# Editing a minibinder against a PemK/MazF family toxin

The target, a type II toxin-antitoxin system PemK/MazF family toxin from a Marinimicrobia bacterium: MNCNRWDVVLVKYPFTDPHTIKKRPALVLSTHSIGNNGYAIIMMITTSKATGRNYGDYQLKNWKEAGLLKPSTVKMRFATVNTDIIIKKIGQLQRKDISFLKDIITSFIAH

The 67-residue starting binder: MEVSFEDAAAVLEEMEKEGKKKITFKEFQKLFKKAHGEKVSEDEALDYVIKLIKNIKKIRRLLRKRR

Predicted structure:
Amino acid sequence: MNCNRWDVVLVKYPFTDPHTIKKRPALVLSTHSIGNNGYAIIMMITTSKATGRNYGDYQLKNWKEAGLLKPSTVKMRFATVNTDIIIKKIGQLQRKDISFLKDIITSFIAH
Amino acid sequence: MEVSFEDAAAVLEEMEKEGKKKITFKEFQKLFKKAHGEKVSEDEALDYVIKLIKNIKKIRRLLRKRR
């Protein structure tokens, strides 16, 4: 599956269960290949009501326009996953959210 | 773009020299250009940021040894 930075995608969850039928939204930050395998660095997305507040978590301003059904928060934790677990693209972050996330992610260099 | 130890160290040293504890993405792009003498695209700069964050403990350990 081809995906790009800032795409909002559905992924199989948990990543360690190859037979899972659970799906969760995630934000694509980058992609790369090692040999014949495609990988993506992602950040998980949760509904804002279901998540606690951790430093660096970002509550999306334009969650609906990004393809999400409820107010949603991007968790500040990176995961590297095989692109085989990416089911489909459901949207893309909007410019304002991208701008805020760039700054938040960058601030973690000093954290 | 591959994050080298030397590239990472140069950017972190410049941040410390300027006393920065928190930077914006644009400030990072400026520091990167200053440290390496080249402008990079937003995508290249962000890939570098992500790799720095993923390797930050290792990089900081090596910088302490140089001081």

The site combined the target's C-terminal helix (K102 to A110) with neighboring R5, L29, I41 and F78. The binder's third helix laid V49, I50, L52 and I53 against the hydrophobic residues, while its E42, D43 and D47 formed salt bridges with target K102 and R5. Binder residues 22 to 25 ran alongside the target helix.

Every structure and outcome here came from a model's prediction, not from an assay. Each trial edited the incumbent, the best design up to that point, and was compared with it.

## Trial 1: I50V

Predicted binding was unchanged by I50V, and the incumbent stayed. Valine, one carbon smaller, still rested against target L29 and I41, so the extra methyl seemed dispensable.

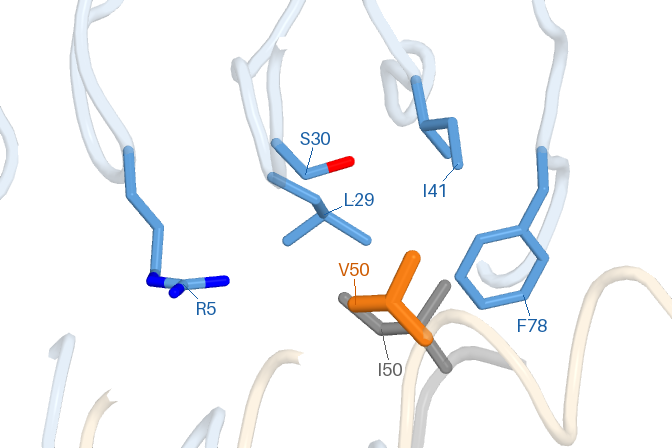
I50V near target L29 and I41, with the old side chain in gray, the new one in orange and target residues in blue. Dashes in these pictures mark polar contacts in a single prediction; the text follows the consensus of the predictions, so the two can differ.

## Trial 2: L46Y

L46Y made predicted binding far weaker and was dropped. Leucine had leaned on target R5; with tyrosine, the model could not place the binder reliably, leaving no contacts to interpret.

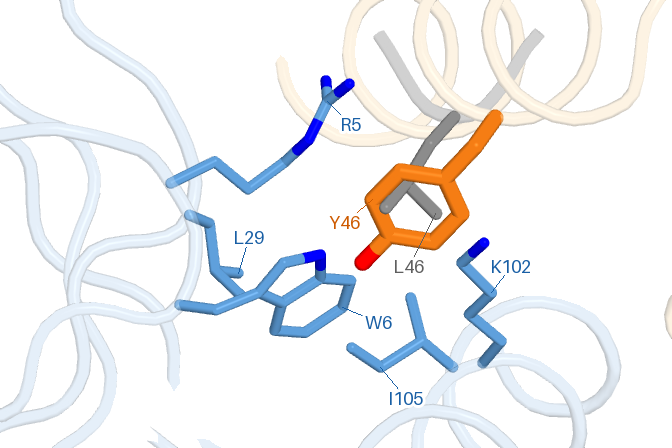
L46Y with target R5, W6, K102 and I105.

## Trial 3: M15V, L46F

With M15V and L46F, predicted affinity was higher, and this became the incumbent. V15, in the first helix, kept target I109 and added A110. F46 reached beyond R5 to target W6, K102 and I105. The ring plausibly filled that space better than leucine, though the edits were not separated. Since a ring fitted, tyrosine's earlier problem may have been burying its hydroxyl.

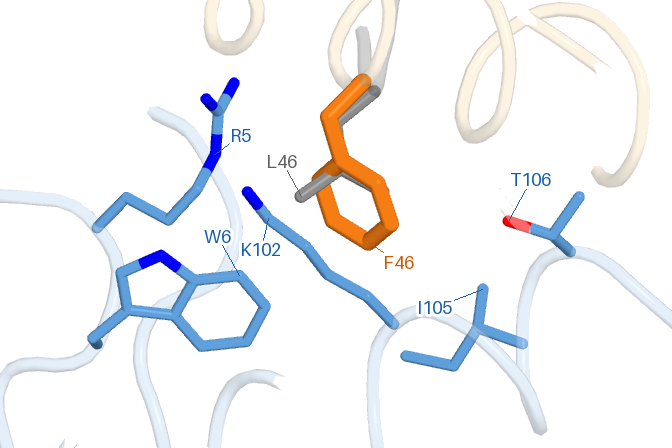
L46F among target R5, W6, K102 and I105.

## Trial 4: E42V, D47P

E42V with D47P reduced predicted binding, and neither was kept. The salt bridges from E42 to target K102 and from D47 to R5 vanished, as did binder D43's bonds to R5. Besides removing charge, proline may have distorted the third helix.

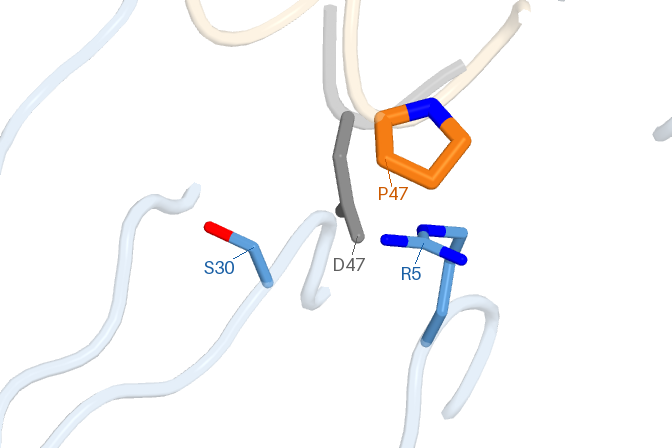
D47P beside target R5 and S30.

## Trial 5: I23G, D43N, L52I

The combination of I23G, D43N and L52I was inferior by the score and was discarded. Glycine gave up the loop's contact with target T106, and neutral N43 only grazed R5. I52 still met target I109, making the other edits likelier culprits.

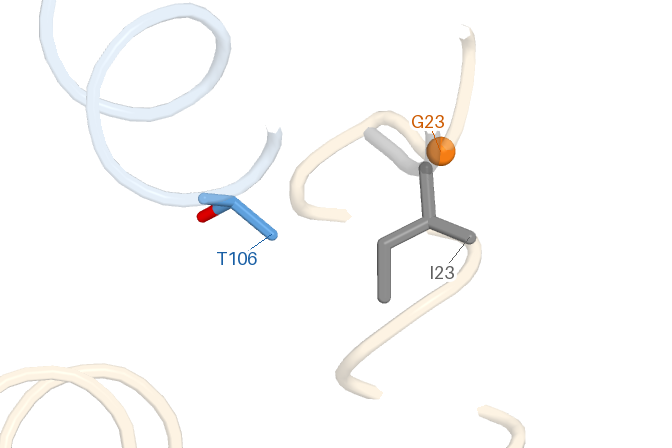
I23G next to target T106.

## Trial 6: I50A, R60K

After I50A and R60K, predicted affinity was lower, so the incumbent held. K60 preserved arginine's hydrogen bonds to the backbone of target I109 and H111. A50 lost target L29 and merely brushed S30 and I41, suggesting that alanine was too small where valine had sufficed.

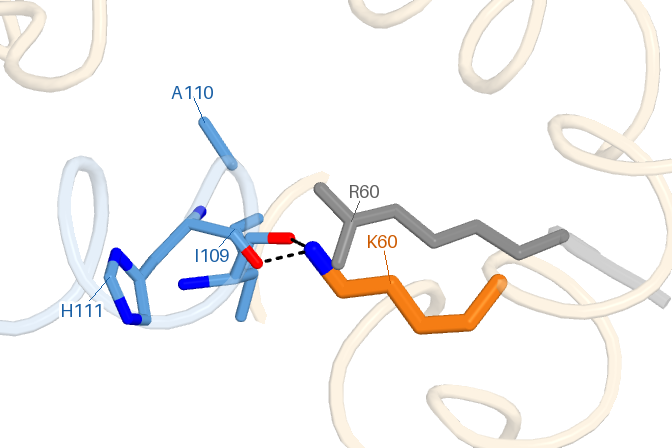
R60K near target I109 and H111, with the old binder overlaid on the new pose.

## Trial 7: F25I

F25I improved predicted binding and was carried forward. At the start of the second helix, isoleucine matched phenylalanine's contact with target K102 and its backbone hydrogen bond to D103. Binder I23 gained a backbone hydrogen bond to target S107, while D43 lost its salt bridge to R5. These shifts did not clearly explain the gain.

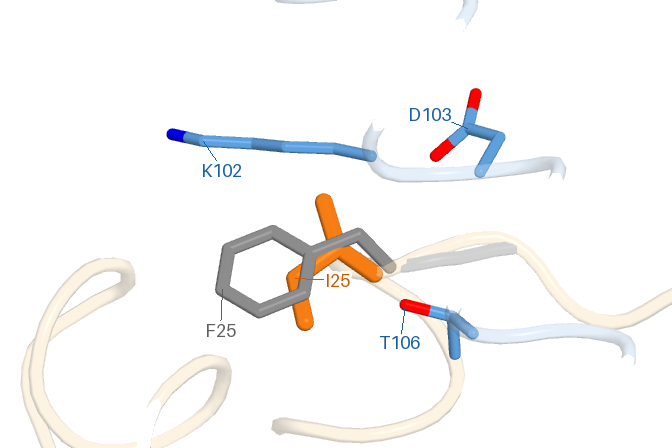
F25I with target K102, D103 and T106.

## Trial 8: V15I, D43A, D47M

Together, V15I, D43A and D47M gave much weaker predicted binding and were rejected. No dependable complex emerged. V15 had touched target A110, and D43 was already marginal, so removing D47's salt bridge to R5 was a plausible but unproven cause.

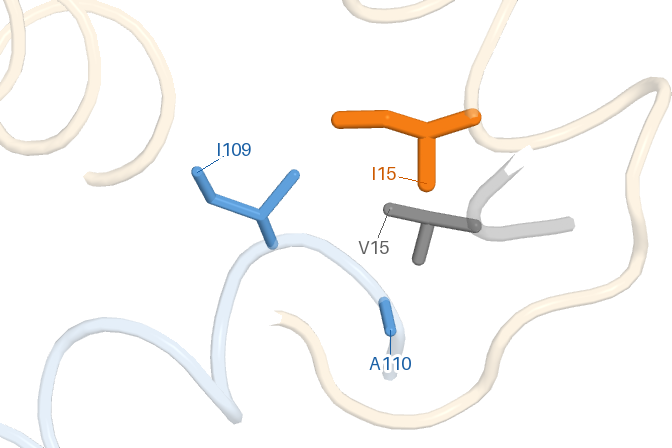
V15I beside target I109 and A110.

## Trial 9: I50V

Retried on the newer incumbent, I50V left predicted affinity about level and was not adopted. Isoleucine had contacted target L29; valine met both L29 and I41, with no evident benefit.

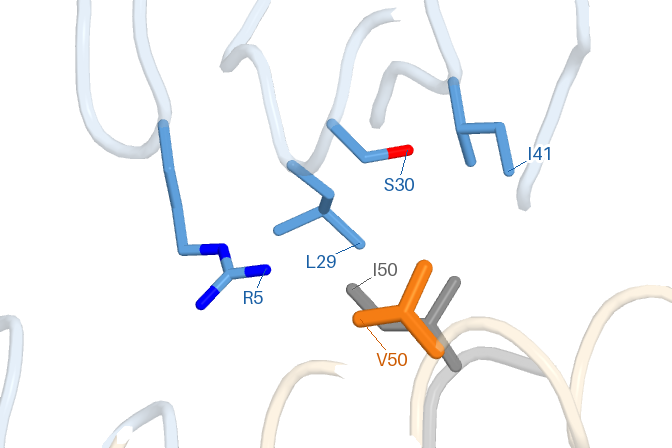
I50V with target L29, S30 and I41.

## Trial 10: F46Y, D47S, I53T

The design with F46Y, D47S and I53T was expected to be a far weaker binder and was set aside. Its placement was uncertain. The edits brought back tyrosine at 46, removed an acid facing target R5, and put polar threonine where isoleucine had sat against target F78, I105, F108 and I109. Any of these could have hurt.

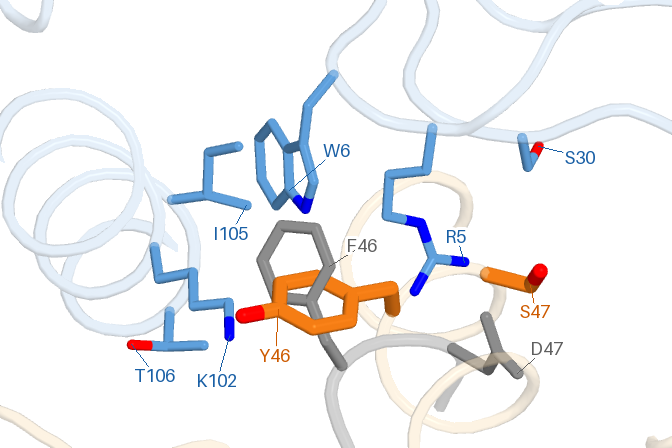
F46Y and D47S near target R5, W6, K102 and I105.

## Trial 11: A8L, D43E, L52I

Predicted binding was stronger with A8L, D43E and L52I, and all were carried forward. D43 had only skimmed target R5 and K102, whereas the longer E43 formed salt bridges with both. That extra reach was the likeliest explanation, though it was not isolated. Position 8 had no stable target contact before or after, and position 52 stayed on target I109.

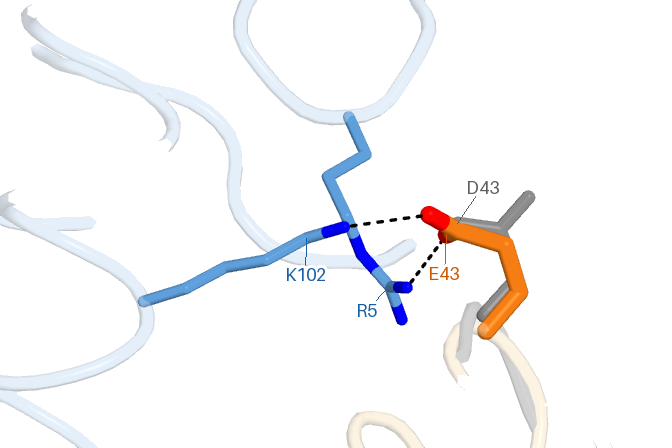
D43E with target R5 and K102.

## Trial 12: E38R, I50V

E38R plus I50V made no real difference to predicted binding, and the incumbent remained. Loop position 38 did not engage the target with either charge. V50 traded target L29 for I41, apparently an even exchange.

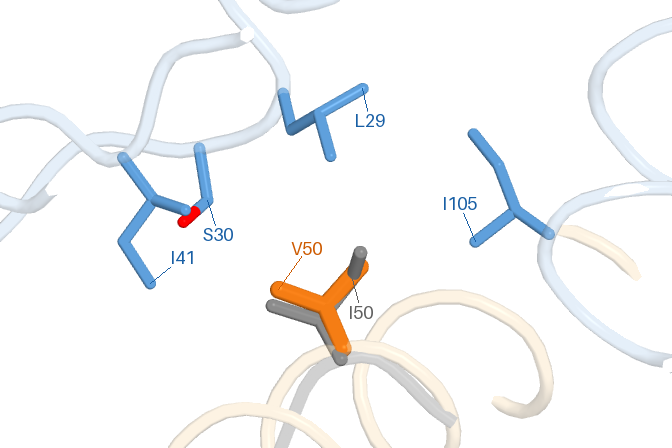
I50V near target L29, I41 and I105.

## Trial 13: L12V, V15F, F46W

L12V, V15F and F46W sharply reduced predicted binding and were not retained. W46 reached the same target residues as phenylalanine. In the first helix, however, position 12 lost target I109, and position 15 lost both I109 and A110. That pointed toward a poorer fit there, without clearing tryptophan.

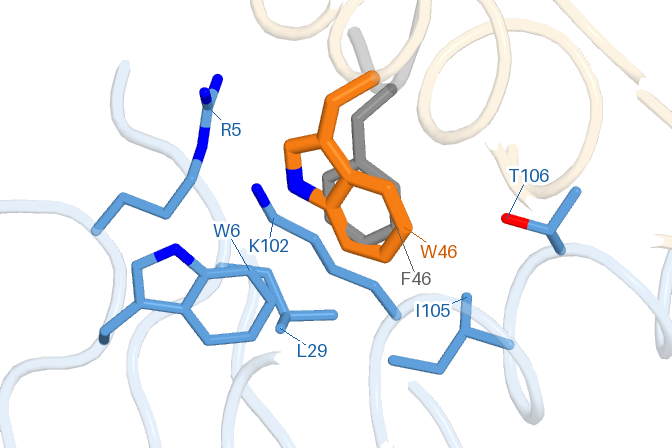
F46W among target R5, W6, K102 and I105.

## Trial 14: E42W, E43D

Predicted affinity was lower for E42W with E43D, so the pair was dropped. W42 lay against target W6 and K102, and the shorter D43 bridged only to R5. Target K102 thus lost its salt bridges to these positions, which the new aromatic contact apparently could not offset.

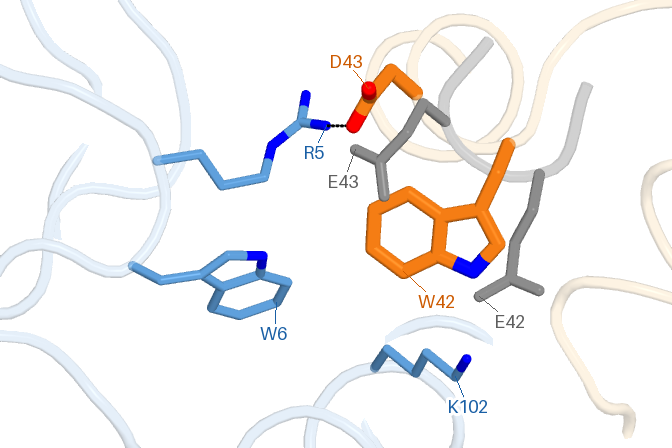
E42W and E43D with target R5, W6 and K102.

## Trial 15: K21A, I23V

K21A with I23V left predicted binding essentially unchanged, and neither was adopted. Alanine reduced the loop's contact with target H111 to a light touch. V23 lost target T106 but kept the hydrogen bond to S107, which uses the backbone and needs no particular side chain.

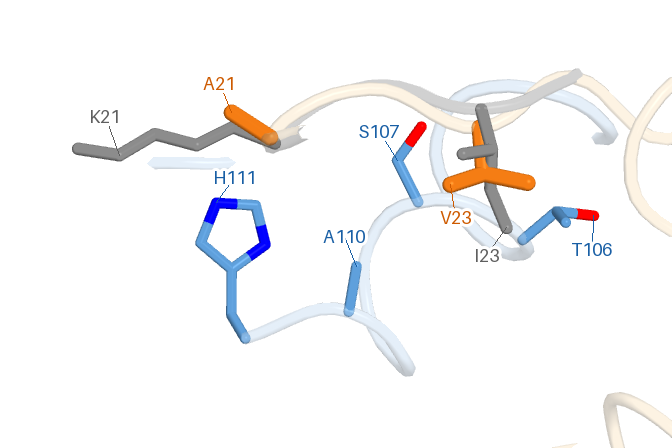
K21A and I23V near target T106, S107 and H111.

## Trial 16: K21Y, V49H, I53W

The variant with K21Y, V49H and I53W was far inferior by the score and was discarded. The model found no convincing arrangement. K21 had touched target H111, V49 had sat on I105 and T106, and I53 on F78, F108 and I109. Polar histidine and bulky tryptophan may have disrupted that hydrophobic center.

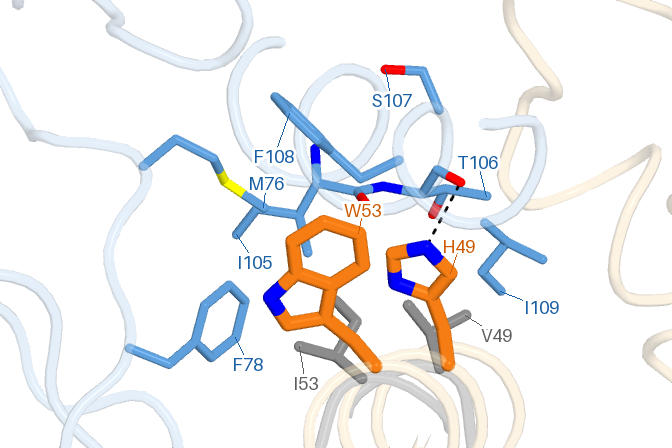
V49H and I53W with target F78, I105, F108 and I109.

## Trial 17: D47Y, I53F

D47Y and I53F lowered predicted affinity greatly, leaving the incumbent in place. Y47 lost the salt bridge to target R5 and found no lasting substitute. F53 kept target F78 and F108 but lost I109, which binder L12 also left. Lost charge and altered shape could both have contributed.

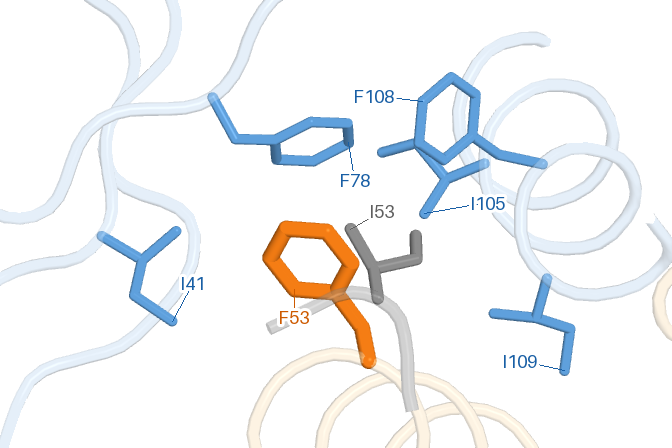
I53F among target F78, F108 and I109.

## Trial 18: K21A

On its own, K21A left predicted binding about the same and was not kept. Alanine only grazed target H111 and its neighbors, suggesting that lysine's contact there added little.

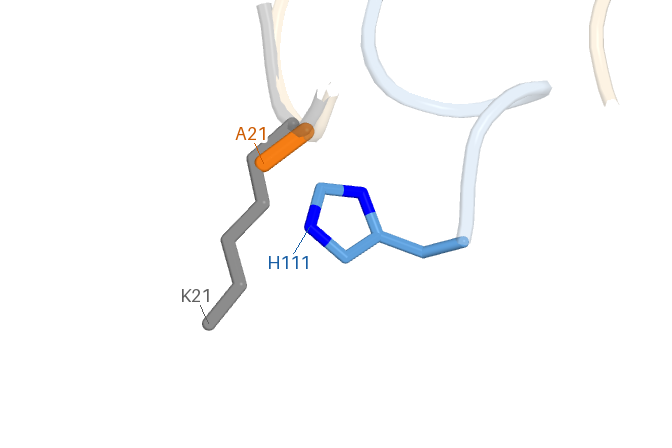
K21A beside target H111.

## The best design

The design from trial 11 finished best, carrying A8L, M15V, F25I, D43E, L46F and L52I. Its interface was modelled with confidence, and it was expected to be a far stronger binder than the start.

Final sequence: MEVSFEDLAAVLEEVEKEGKKKITIKEFQKLFKKAHGEKVSEEEAFDYVIKIIKNIKKIRRLLRKRR

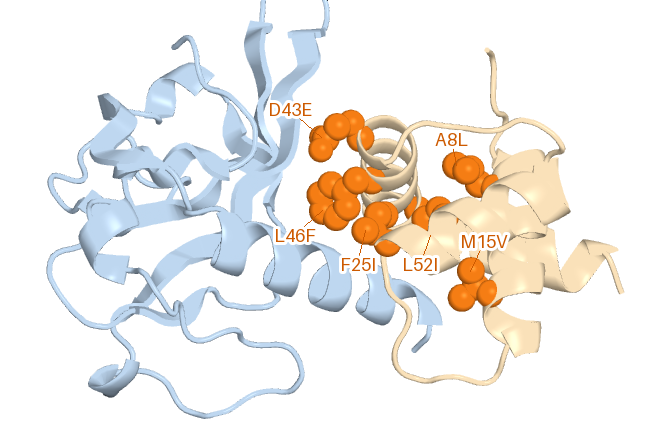
The final complex, with the target pale blue, the binder pale orange and side chains differing from the start as orange spheres.

## What this target wants

The predictions favored aliphatic side chains over the target's I105, F108, I109 and F78: binder V49, I52 and I53, flanked by L12, V15 and F28. They favored phenylalanine at 46, against target R5, W6, K102 and I105, and isoleucine over phenylalanine at 25. Binder position 50 took isoleucine or valine, while 21 and 38 looked permissive.

For target R5 and K102, the predictions favored acids at binder positions 42, 43 and 47, with glutamate's reach at 43.

They argued against tyrosine at 46, the clearest warning because it was tested alone. Removing those acids, putting polar or aromatic residues at 53, and trimming to G23 or A50 also look best avoided, though each was only tested alongside other edits.